# Fitting a minibinder to a flavodoxin domain

How does a small helical protein grip a surface where oily side chains lie beside positive charges and exposed loop backbone? It must cover the hydrophobic patches while giving nearby polar groups suitable partners. Here the binder has 63 residues, and the target is a flavodoxin domain-containing protein from Actinomycetes.

Target sequence: MKNVLVAYATRMGATAEIAEAIADELRSADLAVDVRACSPDLDAAGYDAVVIGSPVYLNRWLKDAVDYLKRHATELSRRPVWLFQSGPCGEGAADEQIGAPVAVRKAAILIGTDPPRTFGGRLDRTKATGPVSRWMATGTYEGDFRDFDKIRAWASSIAGELTQPSSNGETRHRPAVPQSRRRHSRIKVDR

Starting binder: NLLLQLAAFFADDPEAYKKVMKRIKKLYKKKGDKLSPEEIIEEAFDEWQYNPDGFDDYDDDDD

All structures and changes in binding come from a computer model's assessment of predicted interfaces, not from measurement. Each mutant is compared with the reference, the best design so far, which is initially the starting binder. Mutations always refer to the binder.

## 1. F9W and A11D

Q: Phe9, in the binder's first helix, packs against the target's Arg11, Tyr57 and Leu62. The binder's loop residue Ala11 touches target Ala128 and forms a backbone hydrogen bond with Thr129. Would F9W with A11D hurt binding?

A: Yes, the pair is predicted to hurt, so the reference stays. Trp9 keeps the same partners, while Asp11 trades its old contacts for hydrogen bonds to target Gly130, Val132 and Ser133. These may not repay the cost of stripping water from a charge, though the larger ring could also be responsible.

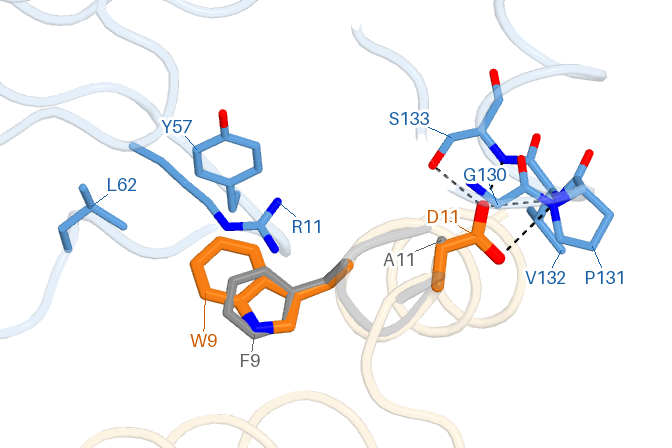
A11D and F9W near target Arg11, Tyr57 and Gly130 to Ser133, with the old binder overlaid on the new pose, old side chains gray, new ones orange and target residues blue. Throughout, dashed lines are the polar contacts of just the one model drawn; only those that persist from model to model count as bonds in the text.

## 2. L3M and Y17F

Q: Neither Leu3, in the first helix, nor Tyr17, in the second, steadily touches the target. Would L3M with Y17F count as affinity maturation?

A: Yes, predicted affinity rises, and this mutant becomes the reference. Both new residues pack on target Trp135, and Phe17 also meets Val132. Removing the hydroxyl plausibly suits this nonpolar patch, although Met3 may share the credit.

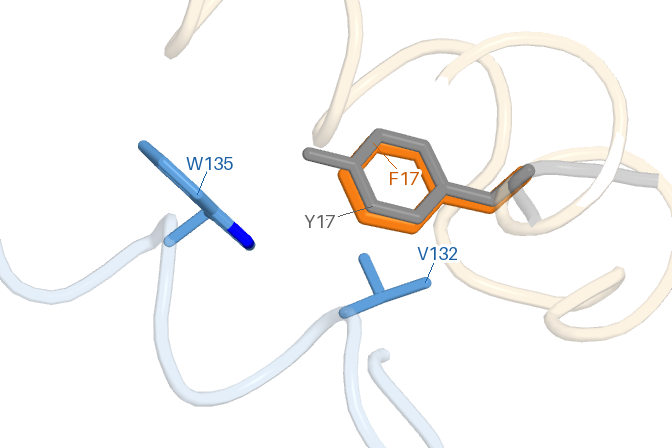
Y17F beside target Val132 and Trp135.

## 3. A7V and D46P

Q: Ala7, in the first helix, touches target Trp135 and Met136. Asp46, in the third, forms a salt bridge with target Arg60. Which way do A7V and D46P shift affinity?

A: Sharply downward in the prediction, and both are discarded. The model finds no reliable binding arrangement. Proline is the likelier culprit, since it removes the charge and interrupts helical hydrogen bonding.

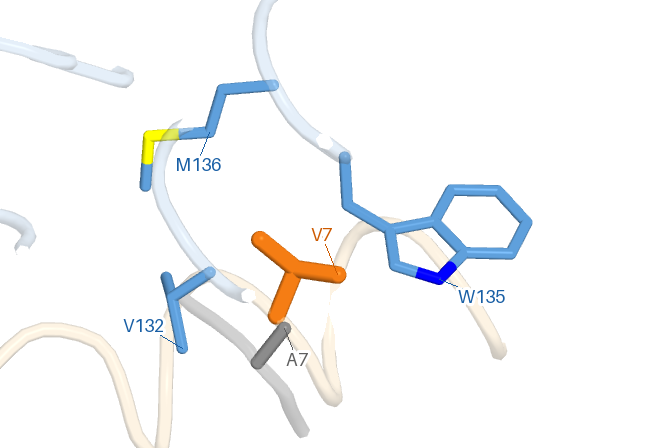
A7V near target Val132, Trp135 and Met136.

## 4. A7L, A11S, P14A and F45Y

Q: Ala7 meets target Trp135 and Met136, and binder Ala11 meets Ala128 and Thr129. Pro14, in the second helix, rests on target Pro131, and Phe45, in the third, on Tyr57, Leu58 and Arg60. Is the A7L/A11S/P14A/F45Y mutant better, worse or tied?

A: Worse, by prediction, so the reference holds. Ser11 and Tyr45 preserve the old contacts, but Leu7 shifts to target Val132 and Ala14 only grazes Thr129. Binder Met3 also leaves Trp135. Looser packing may explain the decline, with no single mutation clearly at fault.

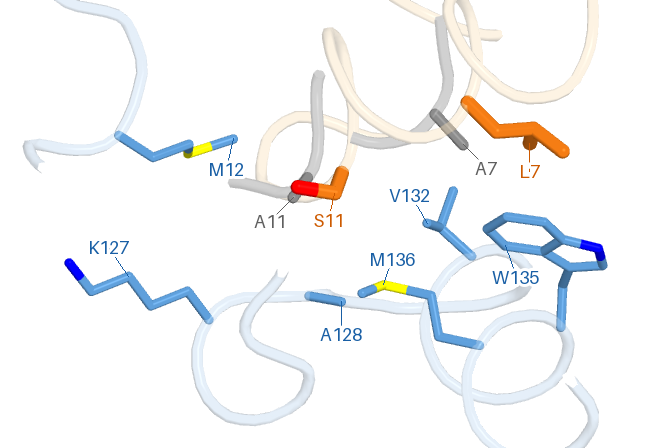
A11S and A7L near target Ala128, Val132, Trp135 and Met136.

## 5. N1D, A7Q, F9W and F10V

Q: The binder's terminal Asn1 has no steady partner, and Phe10, in the first helix, brushes target Arg11 and Val132. Ala7 lies on Trp135 and Met136, and Phe9 on Arg11, Tyr57 and Leu62. Would N1D, A7Q, F9W and F10V weaken binding?

A: Yes, the predicted damage is large, and none is kept. No dependable pose emerges. Glutamine's amide may suit the hydrophobic patch poorly, and changing both phenylalanines could disturb the helix's packing.

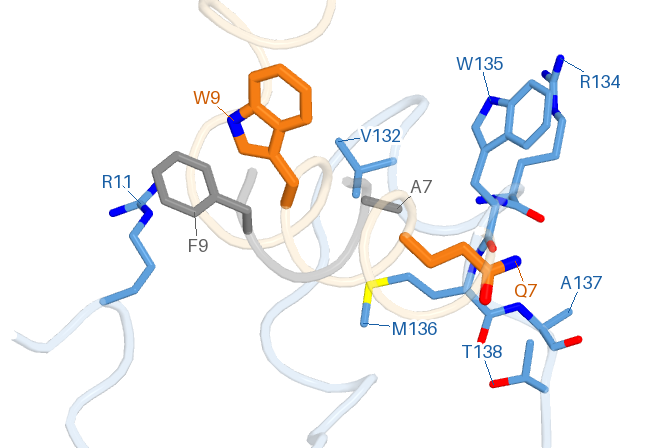
A7Q and F9W, overlaid on the earlier pose, near target Arg11, Trp135 and Met136.

## 6. L2P, M3G, L6I and A8L

Q: In the first helix, Leu2 and Leu6 pack on target Leu58, Met3 packs on Trp135, and Ala8 lightly touches Met12, Tyr57, Leu123 and Met136. Do L2P, M3G, L6I and A8L mature affinity?

A: No, they erode predicted affinity severely, leaving the reference unchanged. Ile6 holds target Leu58 and Leu8 packs on Leu123, but Pro2 and Gly3 scarcely reach their partners, and binder Leu4 loses contacts. Proline and glycine together may fray the start of the helix.

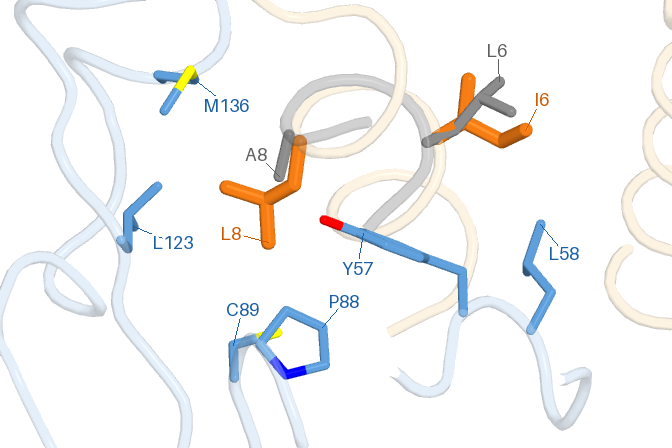
A8L and L6I near target Tyr57, Leu58, Leu123 and Met136.

## 7. F17Y and Y28K

Q: In the second helix, Phe17 packs on target Val132 and Trp135, while Tyr28 has no lasting target contact. In which direction do F17Y and Y28K move affinity?

A: Downward; affinity likely drops, and the reference stays. Tyr17 retains Val132 but loses Trp135, as does binder Met3. This echoes mutant 2 and suggests that a hydroxyl is unwelcome here. Lys28 makes no steady contact either, but could affect the fold.

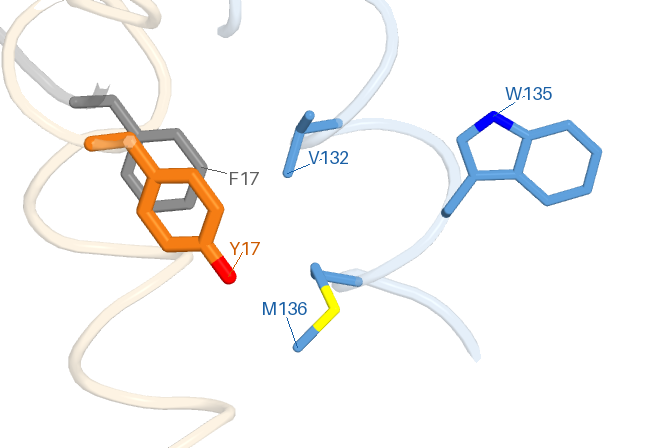
F17Y beside target Val132, Trp135 and Met136.

## 8. K18E and E42G

Q: Lys18, in the second helix, touches target Pro131. Glu42, in the third, forms a salt bridge with target Arg60. How would you tag K18E with E42G: better, worse or tie?

A: Better, the model predicts, making this the new reference. Glu18 still touches Pro131, while Gly42 hardly meets Arg60. The contacts do not explain the gain, but this salt bridge appears dispensable with binder Asp46 still present.

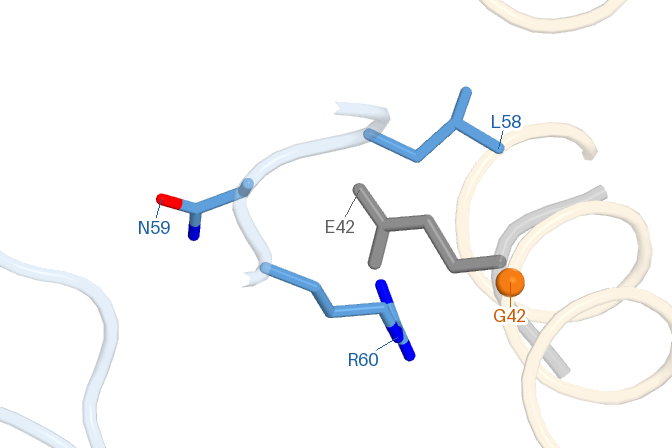
E42G near target Leu58, Asn59 and Arg60.

## 9. D12V and D13Q

Q: In the binder's first connecting loop, Asp12 forms a salt bridge with target Arg11 and touches Met12, while Asp13 skims Arg11. Would D12V with D13Q harm binding?

A: Yes, predicted binding suffers greatly, and the pair is dropped. The pose shifts, with Val12 on target Met12 and Tyr57 and Gln13 hydrogen bonding to Arg11. Removing two negative charges beside an arginine probably costs more than these contacts return.

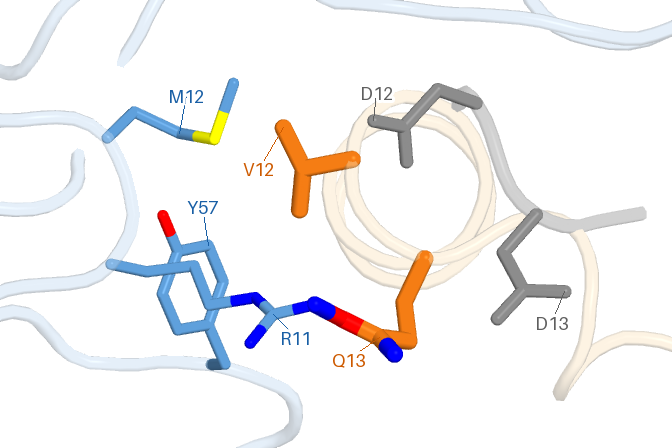
D12V and D13Q near target Arg11, Met12 and Tyr57, with the old binder overlaid on the new pose.

## 10. A7I, P14I, F17I and D46E

Q: Ala7 touches target Trp135 and Met136, Pro14 touches Thr129 and Pro131, and Phe17 touches Val132 and Trp135. Asp46 pairs with Arg60. Is A7I/P14I/F17I/D46E an affinity-maturing combination?

A: Yes, it improves predicted affinity, and all four pass into the reference. Ile7 packs on target Val132 and Met136, Glu46 keeps the salt bridge, and binder Asp12 gains a hydrogen bond to the Gly130 backbone. Ile14 and Ile17 make no steady target contact. Ile7 may take over some of their predecessors' packing, but its contribution is not isolated.

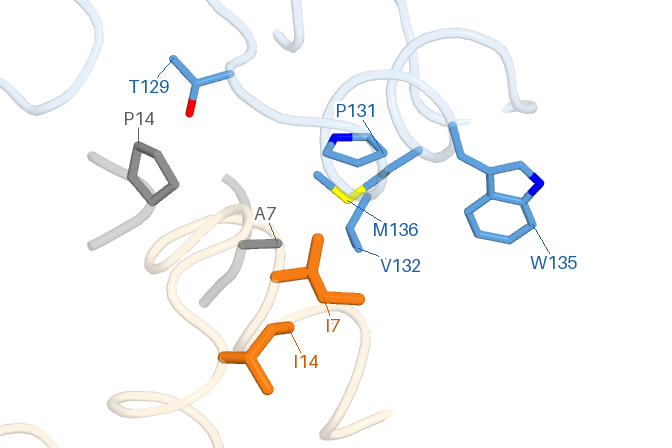
A7I and P14I near target Thr129, Pro131, Val132 and Met136.

## 11. L2R, I7T, F9L and E38W

Q: Leu2 grazes target Leu58, Ile7 covers Val132 and Met136, and Phe9 meets Arg11, Tyr57 and Leu62. Glu38, in the third helix, hydrogen bonds through its backbone to target Asn59. Where do L2R, I7T, F9L and E38W send affinity?

A: Far downward in the model, which cannot place the binder with confidence. The reference stands. Threonine brings a hydroxyl to a nonpolar patch and leucine lacks the flat aromatic face, so two packing sites may weaken at once.

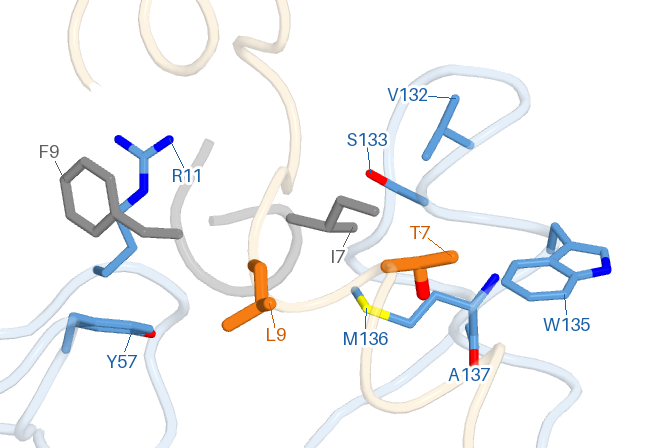
F9L and I7T, overlaid on the earlier pose, near target Arg11, Tyr57, Val132 and Met136.

## 12. F10I and E43R

Q: Phe10 only brushes target Arg11 and Leu58, and Glu43, in the third helix, only brushes Arg60. Is F10I with E43R better, worse or a tie?

A: Much worse, by prediction, with no trustworthy pose, so neither is kept. Such light contacts explain little. Arg43 may repel target Arg60, or Phe10 may support the binder's own core.

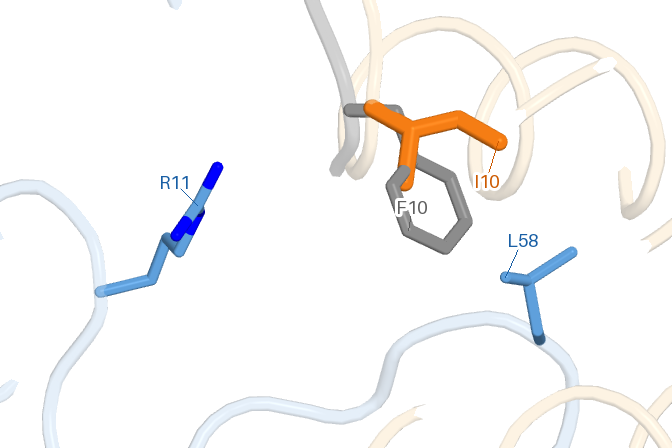
F10I, overlaid on the earlier pose, near target Arg11 and Leu58.

## 13. E46M and Q49R

Q: Glu46 pairs with target Arg60. Gln49, also in the third helix, hydrogen bonds to the backbone of target Trp61 and Lys63. Would E46M with Q49R loosen the binder's hold?

A: Yes, a large loss is predicted, and the reference remains. The model settles on no convincing complex. Methionine cannot form the salt bridge, and arginine adds positive charge near Lys63, so both plausibly contribute.

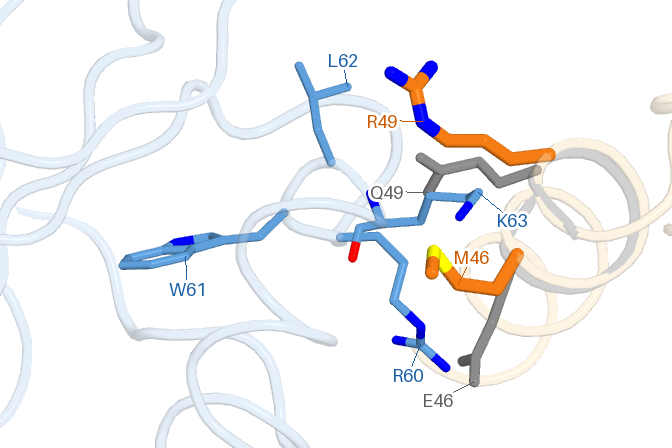
Q49R and E46M, overlaid on the earlier pose, near target Arg60, Trp61, Leu62 and Lys63.

## 14. L4T, Q5V, F9A and Q49F

Q: In the first helix, Leu4 packs on target Tyr141, Gln5 on Leu58, and Phe9 on Arg11, Tyr57 and Leu62. Gln49 bonds to the backbone of Trp61 and Lys63. Would L4T, Q5V, F9A and Q49F mature affinity?

A: No, predicted affinity falls steeply, and all are rejected. The binding arrangement becomes uncertain. Likely costs include the missing ring at position 9 and a side chain at 49 that cannot make the amide's hydrogen bonds.

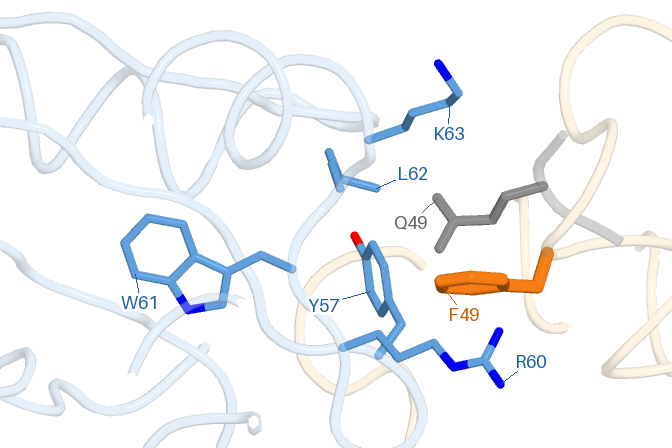
Q49F near target Tyr57, Arg60, Trp61, Leu62 and Lys63.

## 15. G42D and E43K

Q: In the reference, Gly42 hydrogen bonds through its backbone to target Arg60, which Glu43 lightly touches. Which way do G42D and E43K shift affinity?

A: Strongly downward, the model predicts, so the reference is retained. Asp42 forms a salt bridge with Arg60, but the binder adopts a different pose and Lys43 has no steady partner. A side chain at 42 may hinder close approach, or positive charge at 43 may be unfavorable, as suspected in mutant 12.

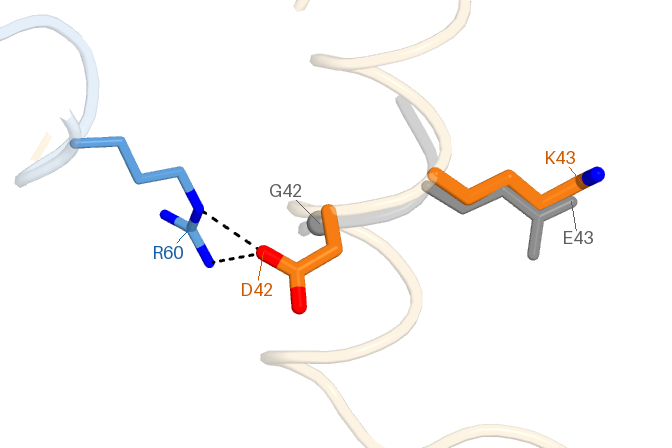
G42D and E43K near target Arg60, with the old binder overlaid on the new pose.

## What this target wants

The best design is mutant 10, which carries L3M, A7I, P14I, Y17I, K18E, E42G and D46E relative to the start. It is predicted to bind far better than the starting binder, with a confidently modelled interface.

Final binder: NLMLQLIAFFADDIEAIEKVMKRIKKLYKKKGDKLSPEEIIGEAFEEWQYNPDGFDDYDDDDD

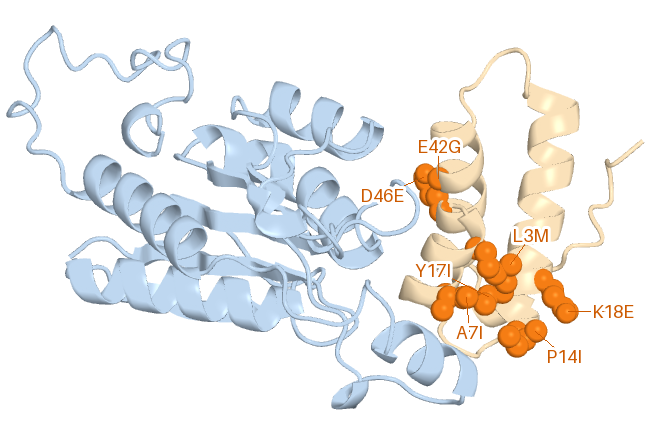
The final complex, with the target pale blue, the binder pale orange and side chains that differ from the start as orange spheres.

Because the mutations come in groups, preferences at single positions are inferences. The predictions favor a largely hydrophobic face on the first helix: Leu4 on target Tyr141, Leu6 alongside Gln5 on Leu58, Ile7 on Val132 and Met136, and Phe9 against Arg11, Tyr57 and Leu62. In the following loop they favor acidic residues, with Asp12 bonding to the target's Gly130 backbone.

On the third helix, they favor Phe45 against target Tyr57, Leu58 and Arg60, acids at 39 and 46 to pair with Arg60, and a compact Gly42. Gln49 supplies an amide for the backbone of target Trp61 and Lys63, while Tyr50 hydrogen bonds to Asp67.

The predictions argue against proline within the contacting helices, polar residues at 7, tyrosine at 17, positive charge at 43 or 49, and replacing Phe9 or Phe10. A new hydrogen bond or salt bridge is not enough to raise predicted affinity if the surrounding fit suffers.